# Editing an antibody Fv against 4-hydroxybenzoyl-CoA thioesterase

The binder covered a patch of strands, adjoining loops and the start of a helix on 4-hydroxybenzoyl-CoA thioesterase from Actinomycetota. This surface mixed positively charged side chains with neutral polar groups and exposed prolines.

Target sequence: MSYVHTLRVRYGECDMQRVVFNANYFAYCDDAVDTWTRFALADELKKAGTTTDLHAVGFDFMLKTTQLTWHSPVKFGDTLDMKCEVSRWGNSSFDVAINGVVNGDSRFDAVITYVSVDPVTQRPAPIPTIVKEALSQ

Starting antibody Fv: VH: QVHLQQSGAELMKPGASVKISCKATGYNIKKYDMEWVKQRPGHGLEWLGEIFPGPNEAHYNEKFKGKATFTTDTSSNTAYMQLSSLTSEDSAVYYCSRNDFHDGLAYWGQGTSVTVSS VL: DIVMTQATPSIPVTPGESVSISCRSNKSLVAFDGVTYLYWFLQRPGQSPRLLIFRASNRASGVPDRFSGSGSGTAFTLRISRVEAADVGIYFCLQSLDAVRTFGAGTKLELK

Predicted structure:
Amino acid sequence: MSYVHTLRVRYGECDMQRVVFNANYFAYCDDAVDTWTRFALADELKKAGTTTDLHAVGFDFMLKTTQLTWHSPVKFGDTLDMKCEVSRWGNSSFDVAINGVVNGDSRFDAVITYVSVDPVTQRPAPIPTIVKEALSQ
Amino acid sequence: QVHLQQSGAELMKPGASVKISCKATGYNIKKYDMEWVKQRPGHGLEWLGEIFPGPNEAHYNEKFKGKATFTTDTSSNTAYMQLSSLTSEDSAVYYCSRNDFHDGLAYWGQGTSVTVSS
Amino acid sequence: DIVMTQATPSIPVTPGESVSISCRSNKSLVAFDGVTYLYWFLQRPGQSPRLLIFRASNRASGVPDRFSGSGSGTAFTLRISRVEAADVGIYFCLQSLDAVRTFGAGTKLELK
Repeated sequence: MSYVHTLRVRYGECDMQRVVFNANYFAYCDDAVDTWTRFALADELKKAGTTTDLHAVGFDFMLKTTQLTWHSPVKFGDTLDMKCEVSRWGNSSFDVAINGVVNGDSRFDAVITYVSVDPVTQRPAPIPTIVKEALSQ
Repeated sequence: QVHLQQSGAELMKPGASVKISCKATGYNIKKYDMEWVKQRPGHGLEWLGEIFPGPNEAHYNEKFKGKATFTTDTSSNTAYMQLSSLTSEDSAVYYCSRNDFHDGLAYWGQGTSVTVSS
Repeated sequence: DIVMTQATPSIPVTPGESVSISCRSNKSLVAFDGVTYLYWFLQRPGQSPRLLIFRASNRASGVPDRFSGSGSGTAFTLRISRVEAADVGIYFCLQSLDAVRTFGAGTKLELK
């Protein structure tokens, strides 16, 4: 299953040539994954009495590595669609592949490695099954 | 059906190196980590480590660091483990294994016997 | 590393008996998500290990209901009711809470 996160590019995200600063692609990817995880787990979060707190369903995660490949610039005023899917499952880590698209044209690809962690100790912990199920839908 | 097919038995001399293959069918190896397990008679099962496909990043049990090296070839859907500087302690059956959604090692290769003769 | 102990190396059984196999860890296997990351495997003679029980008490697909797992924290039991000849082999516990997976030494189930 894939998830599409859509945003419109704003002035504050761009350089003097009206293209998105390289650093802001990481923020876009982070926003996409944060939104996706909460969307995919919405029913489980609701059962736990929250809309946002992943700790309530036994999940926390940290970014380990991001790889980004730029194909062509995303620009001020573009509507950016980020297609997200899990590309790798491990016991305590997983990869999210993101393809950023504007008007059907692929503008970048990212692969982000996340580590599932115990929110108290911050050590790696197994990915909860409900998370794997939710992100595989 | 997920299936892991390992290469055949190896008879090796001390000091040599051996490379064991694990060909996956029924899924794309990029989608799941591959793990390796050693079994000697009387020593049970020992986890050697795992490899993250794609970035080709391996994480080893400290006990076997420098002894085992993991790689993958995603174009042939095959994982590899190389054992270097073989000694009689390396005589064992070696398994490749993959986890499932339940974090169990649900899929196992048939095992590869390595015998190091003196 | 988390140490897994199976104190009993061998259990002789008669078909039709019920048996229990014990496994202990030197620290709790319960994660923040409330799940216990303890697994049971059977290795029949000449075969690869087969997953029987995942997350302490859940039977893997195709495993008969006469196999059951129980326990939490640091003490775990695999119960086999109405043992059959096909149940002969070595039973291993495994923890997957830590980054390094560790197995118990195994308990061999053999016919009298």

The structures and binding effects described here were a computer model's estimates, presumably reasonable but never measured. Residues were numbered sequentially along each chain, without an antibody numbering scheme.

At the start, the heavy chain paired backbone to backbone with target Trp89 and formed salt bridges with target Lys64, Arg88 and Lys132. The light chain lay against target Gly58, Pro119, Pro126 and Pro128.

## Step 1

The edits were glutamate in place of heavy-chain Phe52, tryptophan in place of light-chain Tyr37 and tyrosine in place of light-chain Ser96. Predicted affinity fell sharply, and the starting design was kept.

The original residues had, respectively, packed against target Arg88, rested on target Pro126 and made a backbone hydrogen bond to target Asn91. The variant could not be placed reliably, so there were no new contacts to show which edit did the harm.

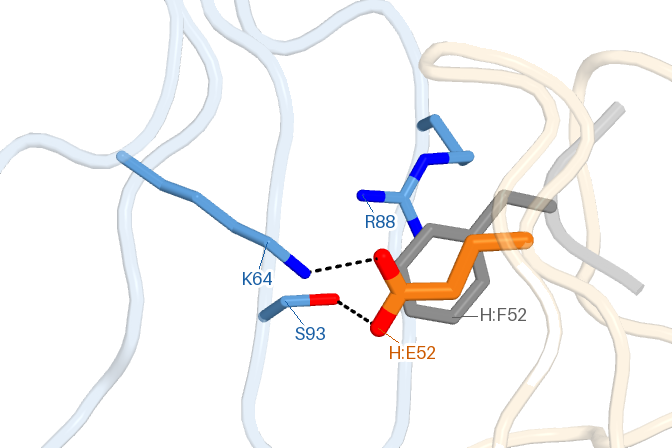
Glutamate in place of heavy-chain Phe52, with the old side chain gray, the new one orange, and target Lys64, Arg88 and Ser93 blue. In every panel, a dashed line is a polar contact in that particular model; the text follows the consensus of the predictions, so the two can differ.

## Step 2

With asparagine in place of light-chain Phe32, the Fv was predicted to bind far worse than the starting design, and the edit was dropped.

The ring had lain against target His55, Gly58, Pro119 and Val120. No dependable arrangement of the complex emerged with asparagine, which presumably gave up that packing without supplying anything in return.

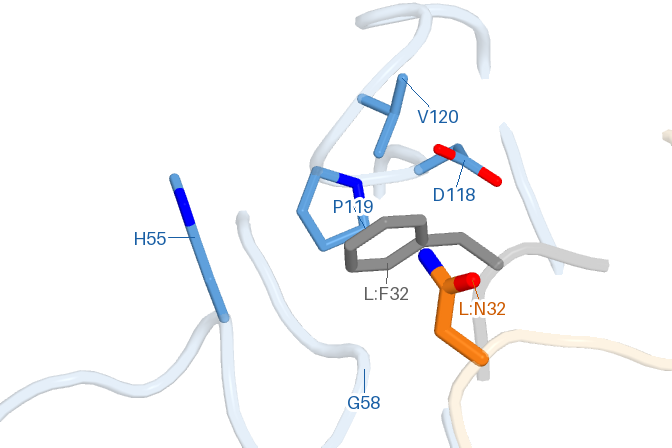
Asparagine in place of light-chain Phe32, near target His55, Gly58, Pro119 and Val120.

## Step 3

This step combined asparagine in place of heavy-chain Phe52, phenylalanine in place of heavy-chain Asn99 and serine in place of light-chain Phe32. Predicted affinity rose, making this the best design so far.

Light-chain Ser32 kept contact with target Pro119 and added hydrogen bonds to target Asp118, including one involving backbone. These may have repaid the loss of the ring in a way asparagine could not. Heavy-chain Asn52 still leaned on target Arg88, while Phe99 found no consistent partner where Asn99 had grazed target Gly90 and Asn91. Heavy-chain His102 also took over from Phe101 against target Lys132. All three edits were carried forward, their separate contributions unknown.

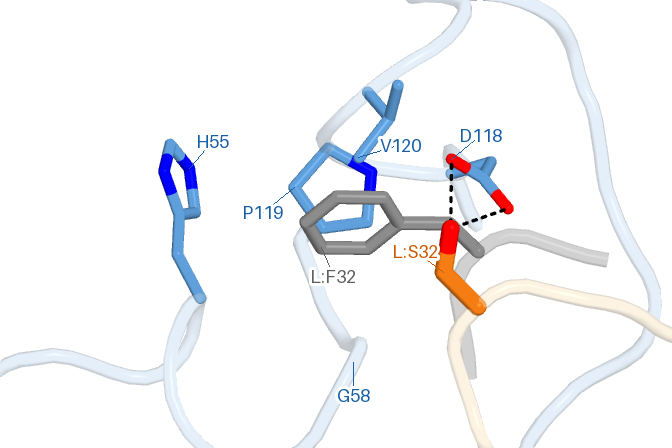
Serine in place of light-chain Phe32, near target Gly58, Asp118 and Pro119.

## Step 4

Phenylalanine in place of light-chain Arg101 was predicted to diminish binding relative to the step 3 design, and was not kept.

Both side chains packed against target Asn91. Elsewhere, heavy-chain Phe99 and Phe101 gained packing, but heavy-chain Tyr32 left target Trp89, and heavy-chain His102 and Asp103 lost their hold on target Lys132. The arginine may have helped position the neighboring heavy-chain loop.

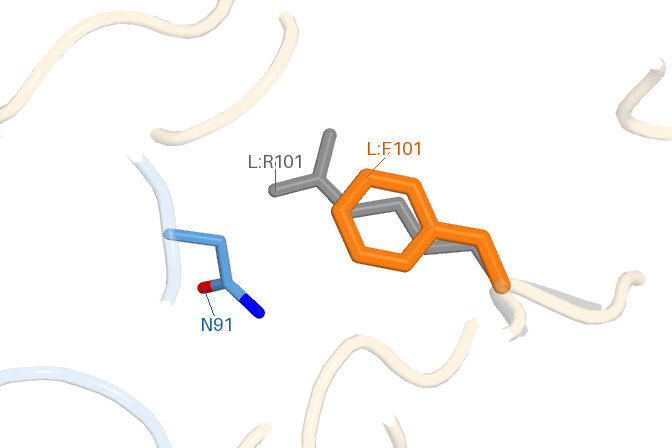
Phenylalanine in place of light-chain Arg101, beside target Asn91.

## Step 5

Threonine in place of heavy-chain Asp100 came with phenylalanine in place of light-chain Leu97 and tyrosine in place of light-chain Arg101. The result was expected to be a weaker binder than the best design so far.

Threonine could not keep the aspartate's salt bridge to target Lys132, and Phe97 only brushed target Pro126, where leucine had packed. Tyr101 added a hydrogen bond to target Asn91, but light-chain Ser96 lost one there, and light-chain Ser32 traded its bonds with target Asp118 for the backbone of target Gly58. The losses apparently outweighed the gains.

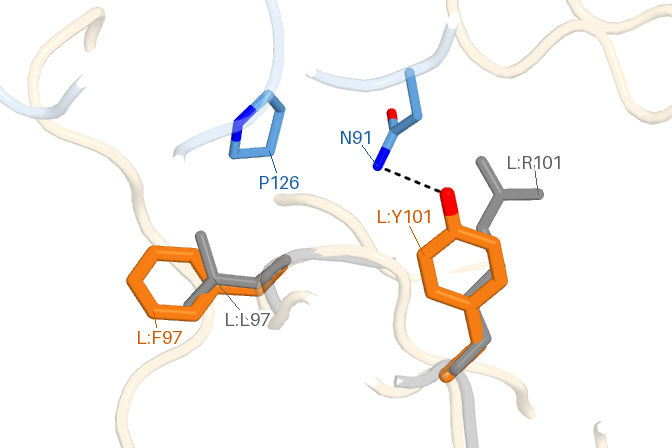
Tyrosine in place of light-chain Arg101 and phenylalanine in place of light-chain Leu97, with target Asn91 and Pro126.

## Step 6

With arginine in place of heavy-chain Asp100, predicted affinity was lower, so the step 3 design stood.

The salt bridge to target Lys132 disappeared, and arginine made no lasting contact of its own. Heavy-chain Asp103 lost its bridge to the same lysine. Reversing the charge probably made this acidic loop a poorer partner for a positive side chain.

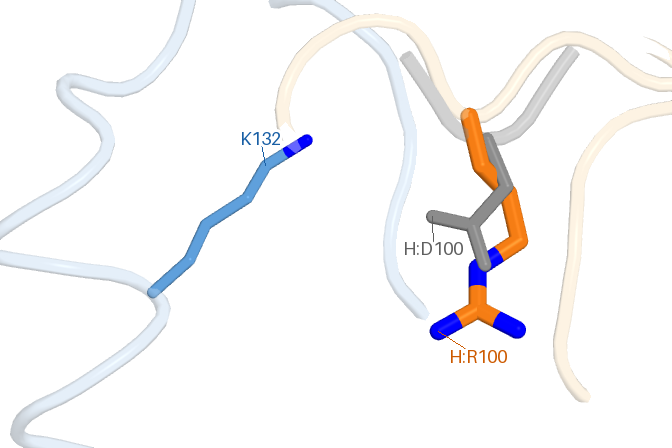
Arginine in place of heavy-chain Asp100, with target Lys132.

## Step 7

The light chain received tyrosine in place of Asp33 and lysine in place of Arg55. Predicted affinity fell far below that of the best design so far.

Asp33 had sat against target Pro128, and Arg55 had only skimmed target Thr129. A bulky ring may not have fitted where the short aspartate did, but the variant's placement was too uncertain to confirm this or to clear the lysine.

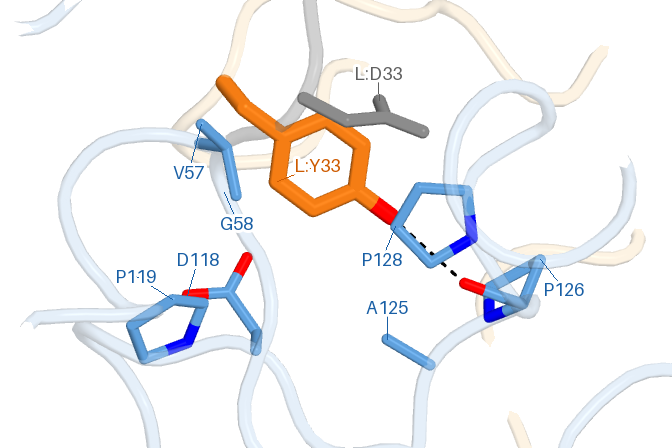
Tyrosine in place of light-chain Asp33, near target Gly58, Pro126 and Pro128.

## Step 8

Methionine in place of heavy-chain Pro55 and aspartate in place of light-chain Ala99 were together predicted to boost binding. Both joined the step 3 edits in the best design so far.

Proline had rested on target Arg88, whereas the longer, flexible methionine reached target Gln67 and Val111 on the strands. Heavy-chain Asn52 gained a hydrogen bond to target Asp95, although heavy-chain Pro53 came away from target Arg88. Light-chain Asp99 made glancing contact with target Ser92 and Pro124, where alanine had no regular partner. Methionine's packing seemed the likelier contributor, but neither edit was tried alone.

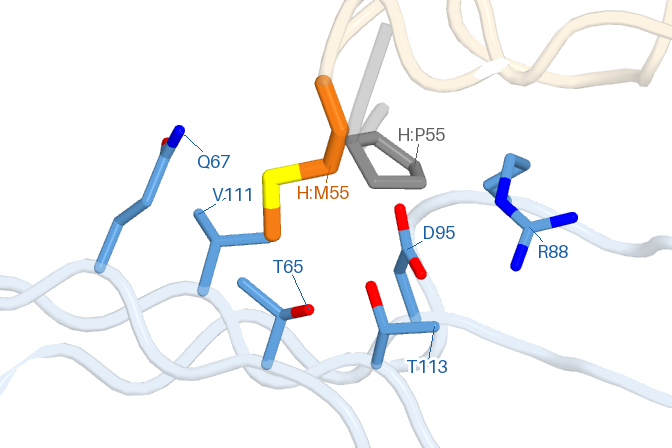
Methionine in place of heavy-chain Pro55, with target Gln67, Arg88, Asp95 and Val111.

## Step 9

Aspartate in place of light-chain Ser32 gave a variant predicted to bind worse than the step 8 design.

Contact with target Pro119 survived, but the hydrogen bonds to target Asp118 did not. The edit set one negative charge close to another, so repulsion probably compounded that loss. Serine stayed.

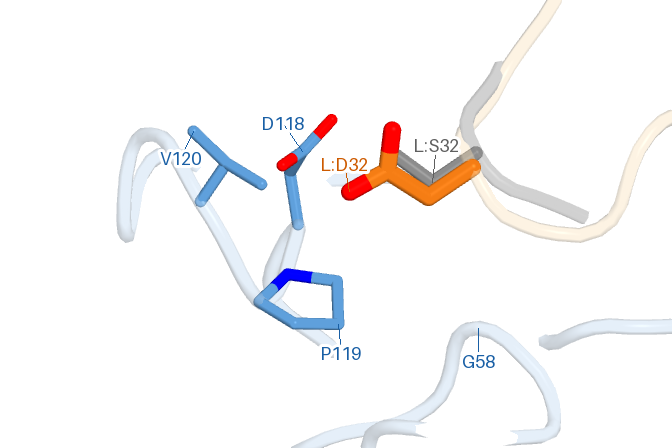
Aspartate in place of light-chain Ser32, near target Asp118 and Pro119.

## Step 10

Next came arginine in place of heavy-chain Glu57 and alanine in place of light-chain Tyr37. Predicted affinity was much lower, and both were discarded.

Alanine scarcely reached target Pro126, which the tyrosine had covered. Aromatic rings pack well against proline, making this a plausible cost. Glu57 had lightly touched target Lys64 and Thr65, and arginine kept only the faint threonine contact, perhaps repelled by the lysine. Light-chain Ala31 moved onto target Pro126, while light-chain Ser32 again exchanged target Asp118 for Gly58.

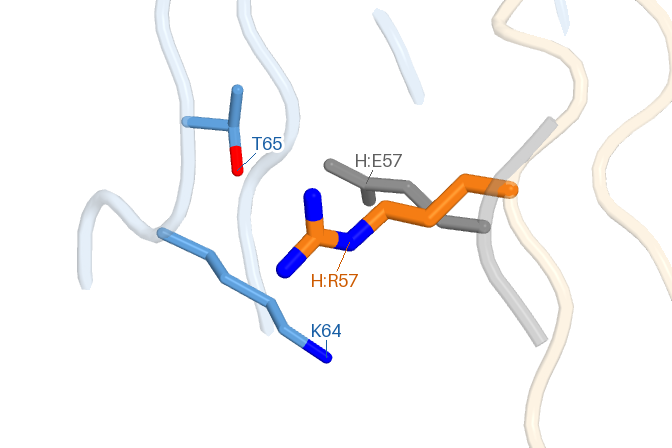
Arginine in place of heavy-chain Glu57, with target Lys64 and Thr65.

## Step 11

With phenylalanine in place of light-chain Ser96 and tryptophan in place of light-chain Asp98, predicted affinity fell. The step 8 design remained the best so far.

Phe96 kept the backbone hydrogen bond to target Asn91 and replaced serine's other bond there with packing. Asp98 had grazed target Asn91 and Pro124, but the large tryptophan found no stable contact. The binder shifted, bringing heavy-chain Met55 onto target Thr65 and heavy-chain Phe99 onto target Gly90 and Asn91, at the expense of some heavy-chain contacts with target Trp89 and Lys132.

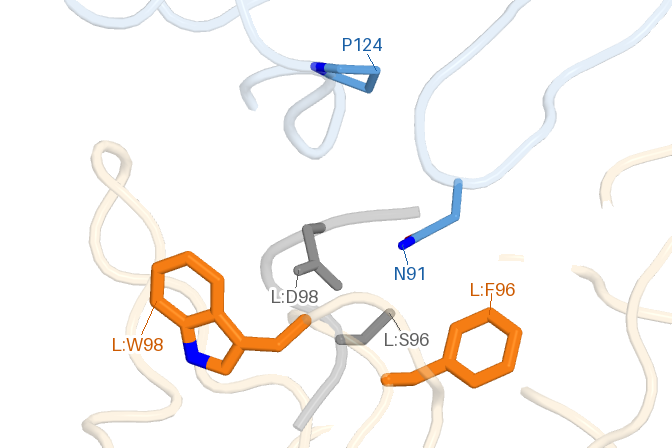
Phenylalanine in place of light-chain Ser96 and tryptophan in place of light-chain Asp98, with target Asn91 and Pro124.

## Step 12

The edits were asparagine in place of heavy-chain Asp33, glutamate in place of light-chain Ser96 and tyrosine in place of light-chain Leu97. This variant was expected to be a far weaker binder and was set aside.

The old residues had supplied, respectively, a salt bridge to target Arg88, hydrogen bonds to target Asn91 and slight contact with target Pro124 through Pro126. Neutral asparagine could not form that bridge, but with no trustworthy model of the complex, the cause stayed unresolved.

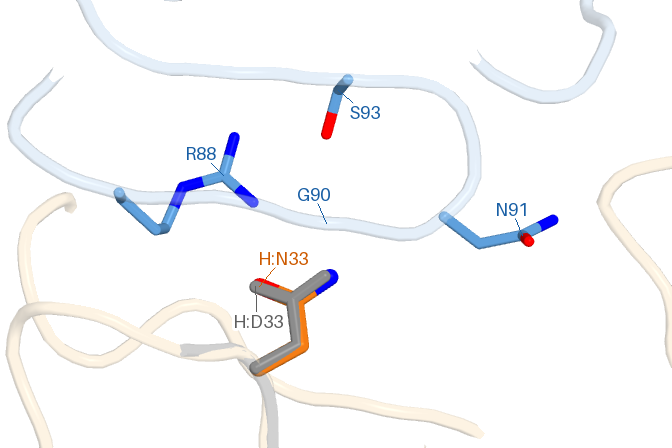
Asparagine in place of heavy-chain Asp33, overlaid on the earlier design's pose beside target Arg88, Gly90, Asn91 and Ser93.

## Step 13

Phenylalanine in place of light-chain Ser96 was tried alone. Predicted affinity was higher than for the step 8 design, and the edit entered the best design so far.

As in step 11, the ring lay against target Asn91, the backbone hydrogen bond held and the binder shifted. Heavy-chain Asp33 gained packing against target Arg88, as did heavy-chain Met55 and Glu57 against target Thr65. These gains apparently outweighed contacts lost at target Trp89 and Lys132. Step 11 differed only by light-chain Trp98, which implicated the tryptophan in that setback.

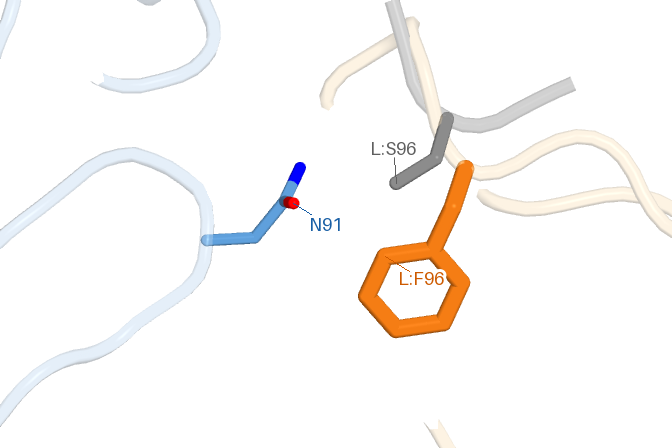
Phenylalanine in place of light-chain Ser96, beside target Asn91.

## Step 14

Arginine in place of heavy-chain Gly54, together with asparagine in place of light-chain Leu97, was predicted to diminish binding greatly. Neither was kept.

Glycine had just reached target Gln67, whereas arginine packed against target Val111. Asparagine lost most of leucine's contact with target Pro126. Heavy-chain Phe99 left target Gly90 and Asn91, although heavy-chain Asp100 regained its bridge to target Lys132. Putting charged or polar groups against nonpolar ones may have been costly, but the contacts did not explain so large a drop.

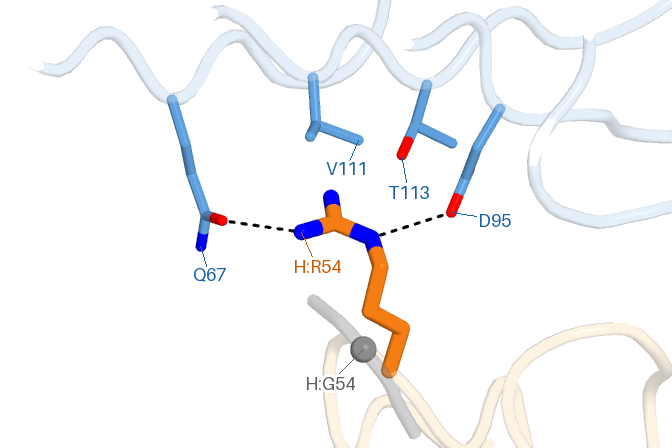
Arginine in place of heavy-chain Gly54, with target Gln67, Asp95, Val111 and Thr113.

## Step 15

The heavy chain received glutamate in place of Asn52 and glutamine in place of Glu57. The variant was predicted to bind far worse than the best design so far.

Glu52 gained a salt bridge to target Arg88 and a hydrogen bond to target Ser93, but lost asparagine's bond to target Asp95. An amide can both donate and accept hydrogen bonds, so it may have suited this oppositely charged pair better than a carboxylate did. Gln57 bonded to target Lys64, giving up glutamate's hydrogen bond and packing with target Thr65. Either edit could have been responsible.

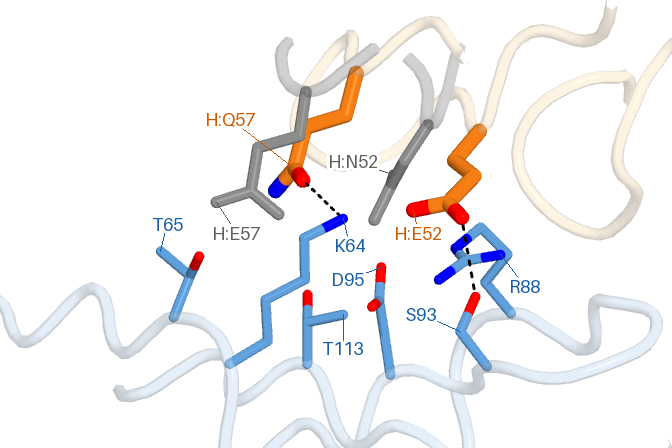
Glutamate in place of heavy-chain Asn52 and glutamine in place of heavy-chain Glu57, with target Lys64, Thr65, Arg88, Ser93 and Asp95.

## The resulting design

The step 13 design was the best overall, with a confidently modelled interface and far higher predicted affinity than the start. It carried heavy-chain Asn52, Met55 and Phe99 and light-chain Ser32, Phe96 and Asp99.

Final sequence: VH: QVHLQQSGAELMKPGASVKISCKATGYNIKKYDMEWVKQRPGHGLEWLGEINPGMNEAHYNEKFKGKATFTTDTSSNTAYMQLSSLTSEDSAVYYCSRFDFHDGLAYWGQGTSVTVSS VL: DIVMTQATPSIPVTPGESVSISCRSNKSLVASDGVTYLYWFLQRPGQSPRLLIFRASNRASGVPDRFSGSGSGTAFTLRISRVEAADVGIYFCLQFLDDVRTFGAGTKLELK

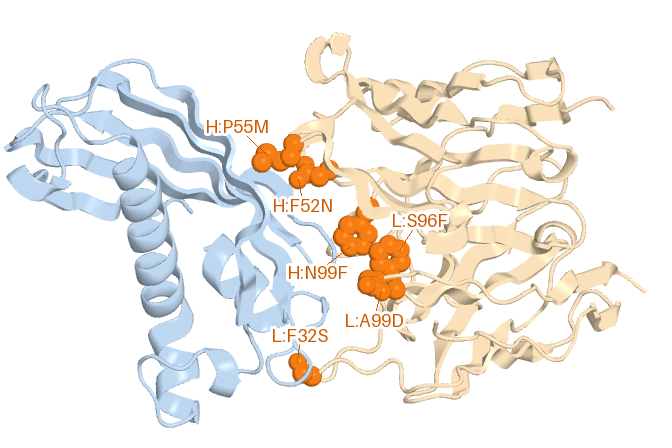
The whole final complex, with the target pale blue, the binder pale orange and side chains that differ from the start as orange spheres.

## What this target wants from a binder

Along the strands, the predictions favored an acid at heavy-chain 33 for target Arg88 and a neutral amide at heavy-chain 52 linking target Arg88 and Asp95. Beside these, they favored a flexible nonpolar side chain at heavy-chain 55 over target Thr65, Gln67 and Val111, and glutamate at heavy-chain 57 for target Thr65.

Over the loops and helix, they favored packing: phenylalanines at light-chain 96 and heavy-chain 99 around target Asn91, light-chain Tyr37 and Leu97 on target Pro126, and heavy-chain Phe101 on target Ile127 and Lys132. The short, polar light-chain Asp33 added hydrogen bonds to target Thr129. Among the retained edits, only light-chain Phe96 was shown to help on its own.

The clearest things to avoid, according to the predictions, were asparagine or aspartate at light-chain 32, where serine was retained, along with arginine at heavy-chain 100, phenylalanine at light-chain 101 and tryptophan at light-chain 98. Glutamate at heavy-chain 52 accompanied large predicted losses both times, though always alongside other edits.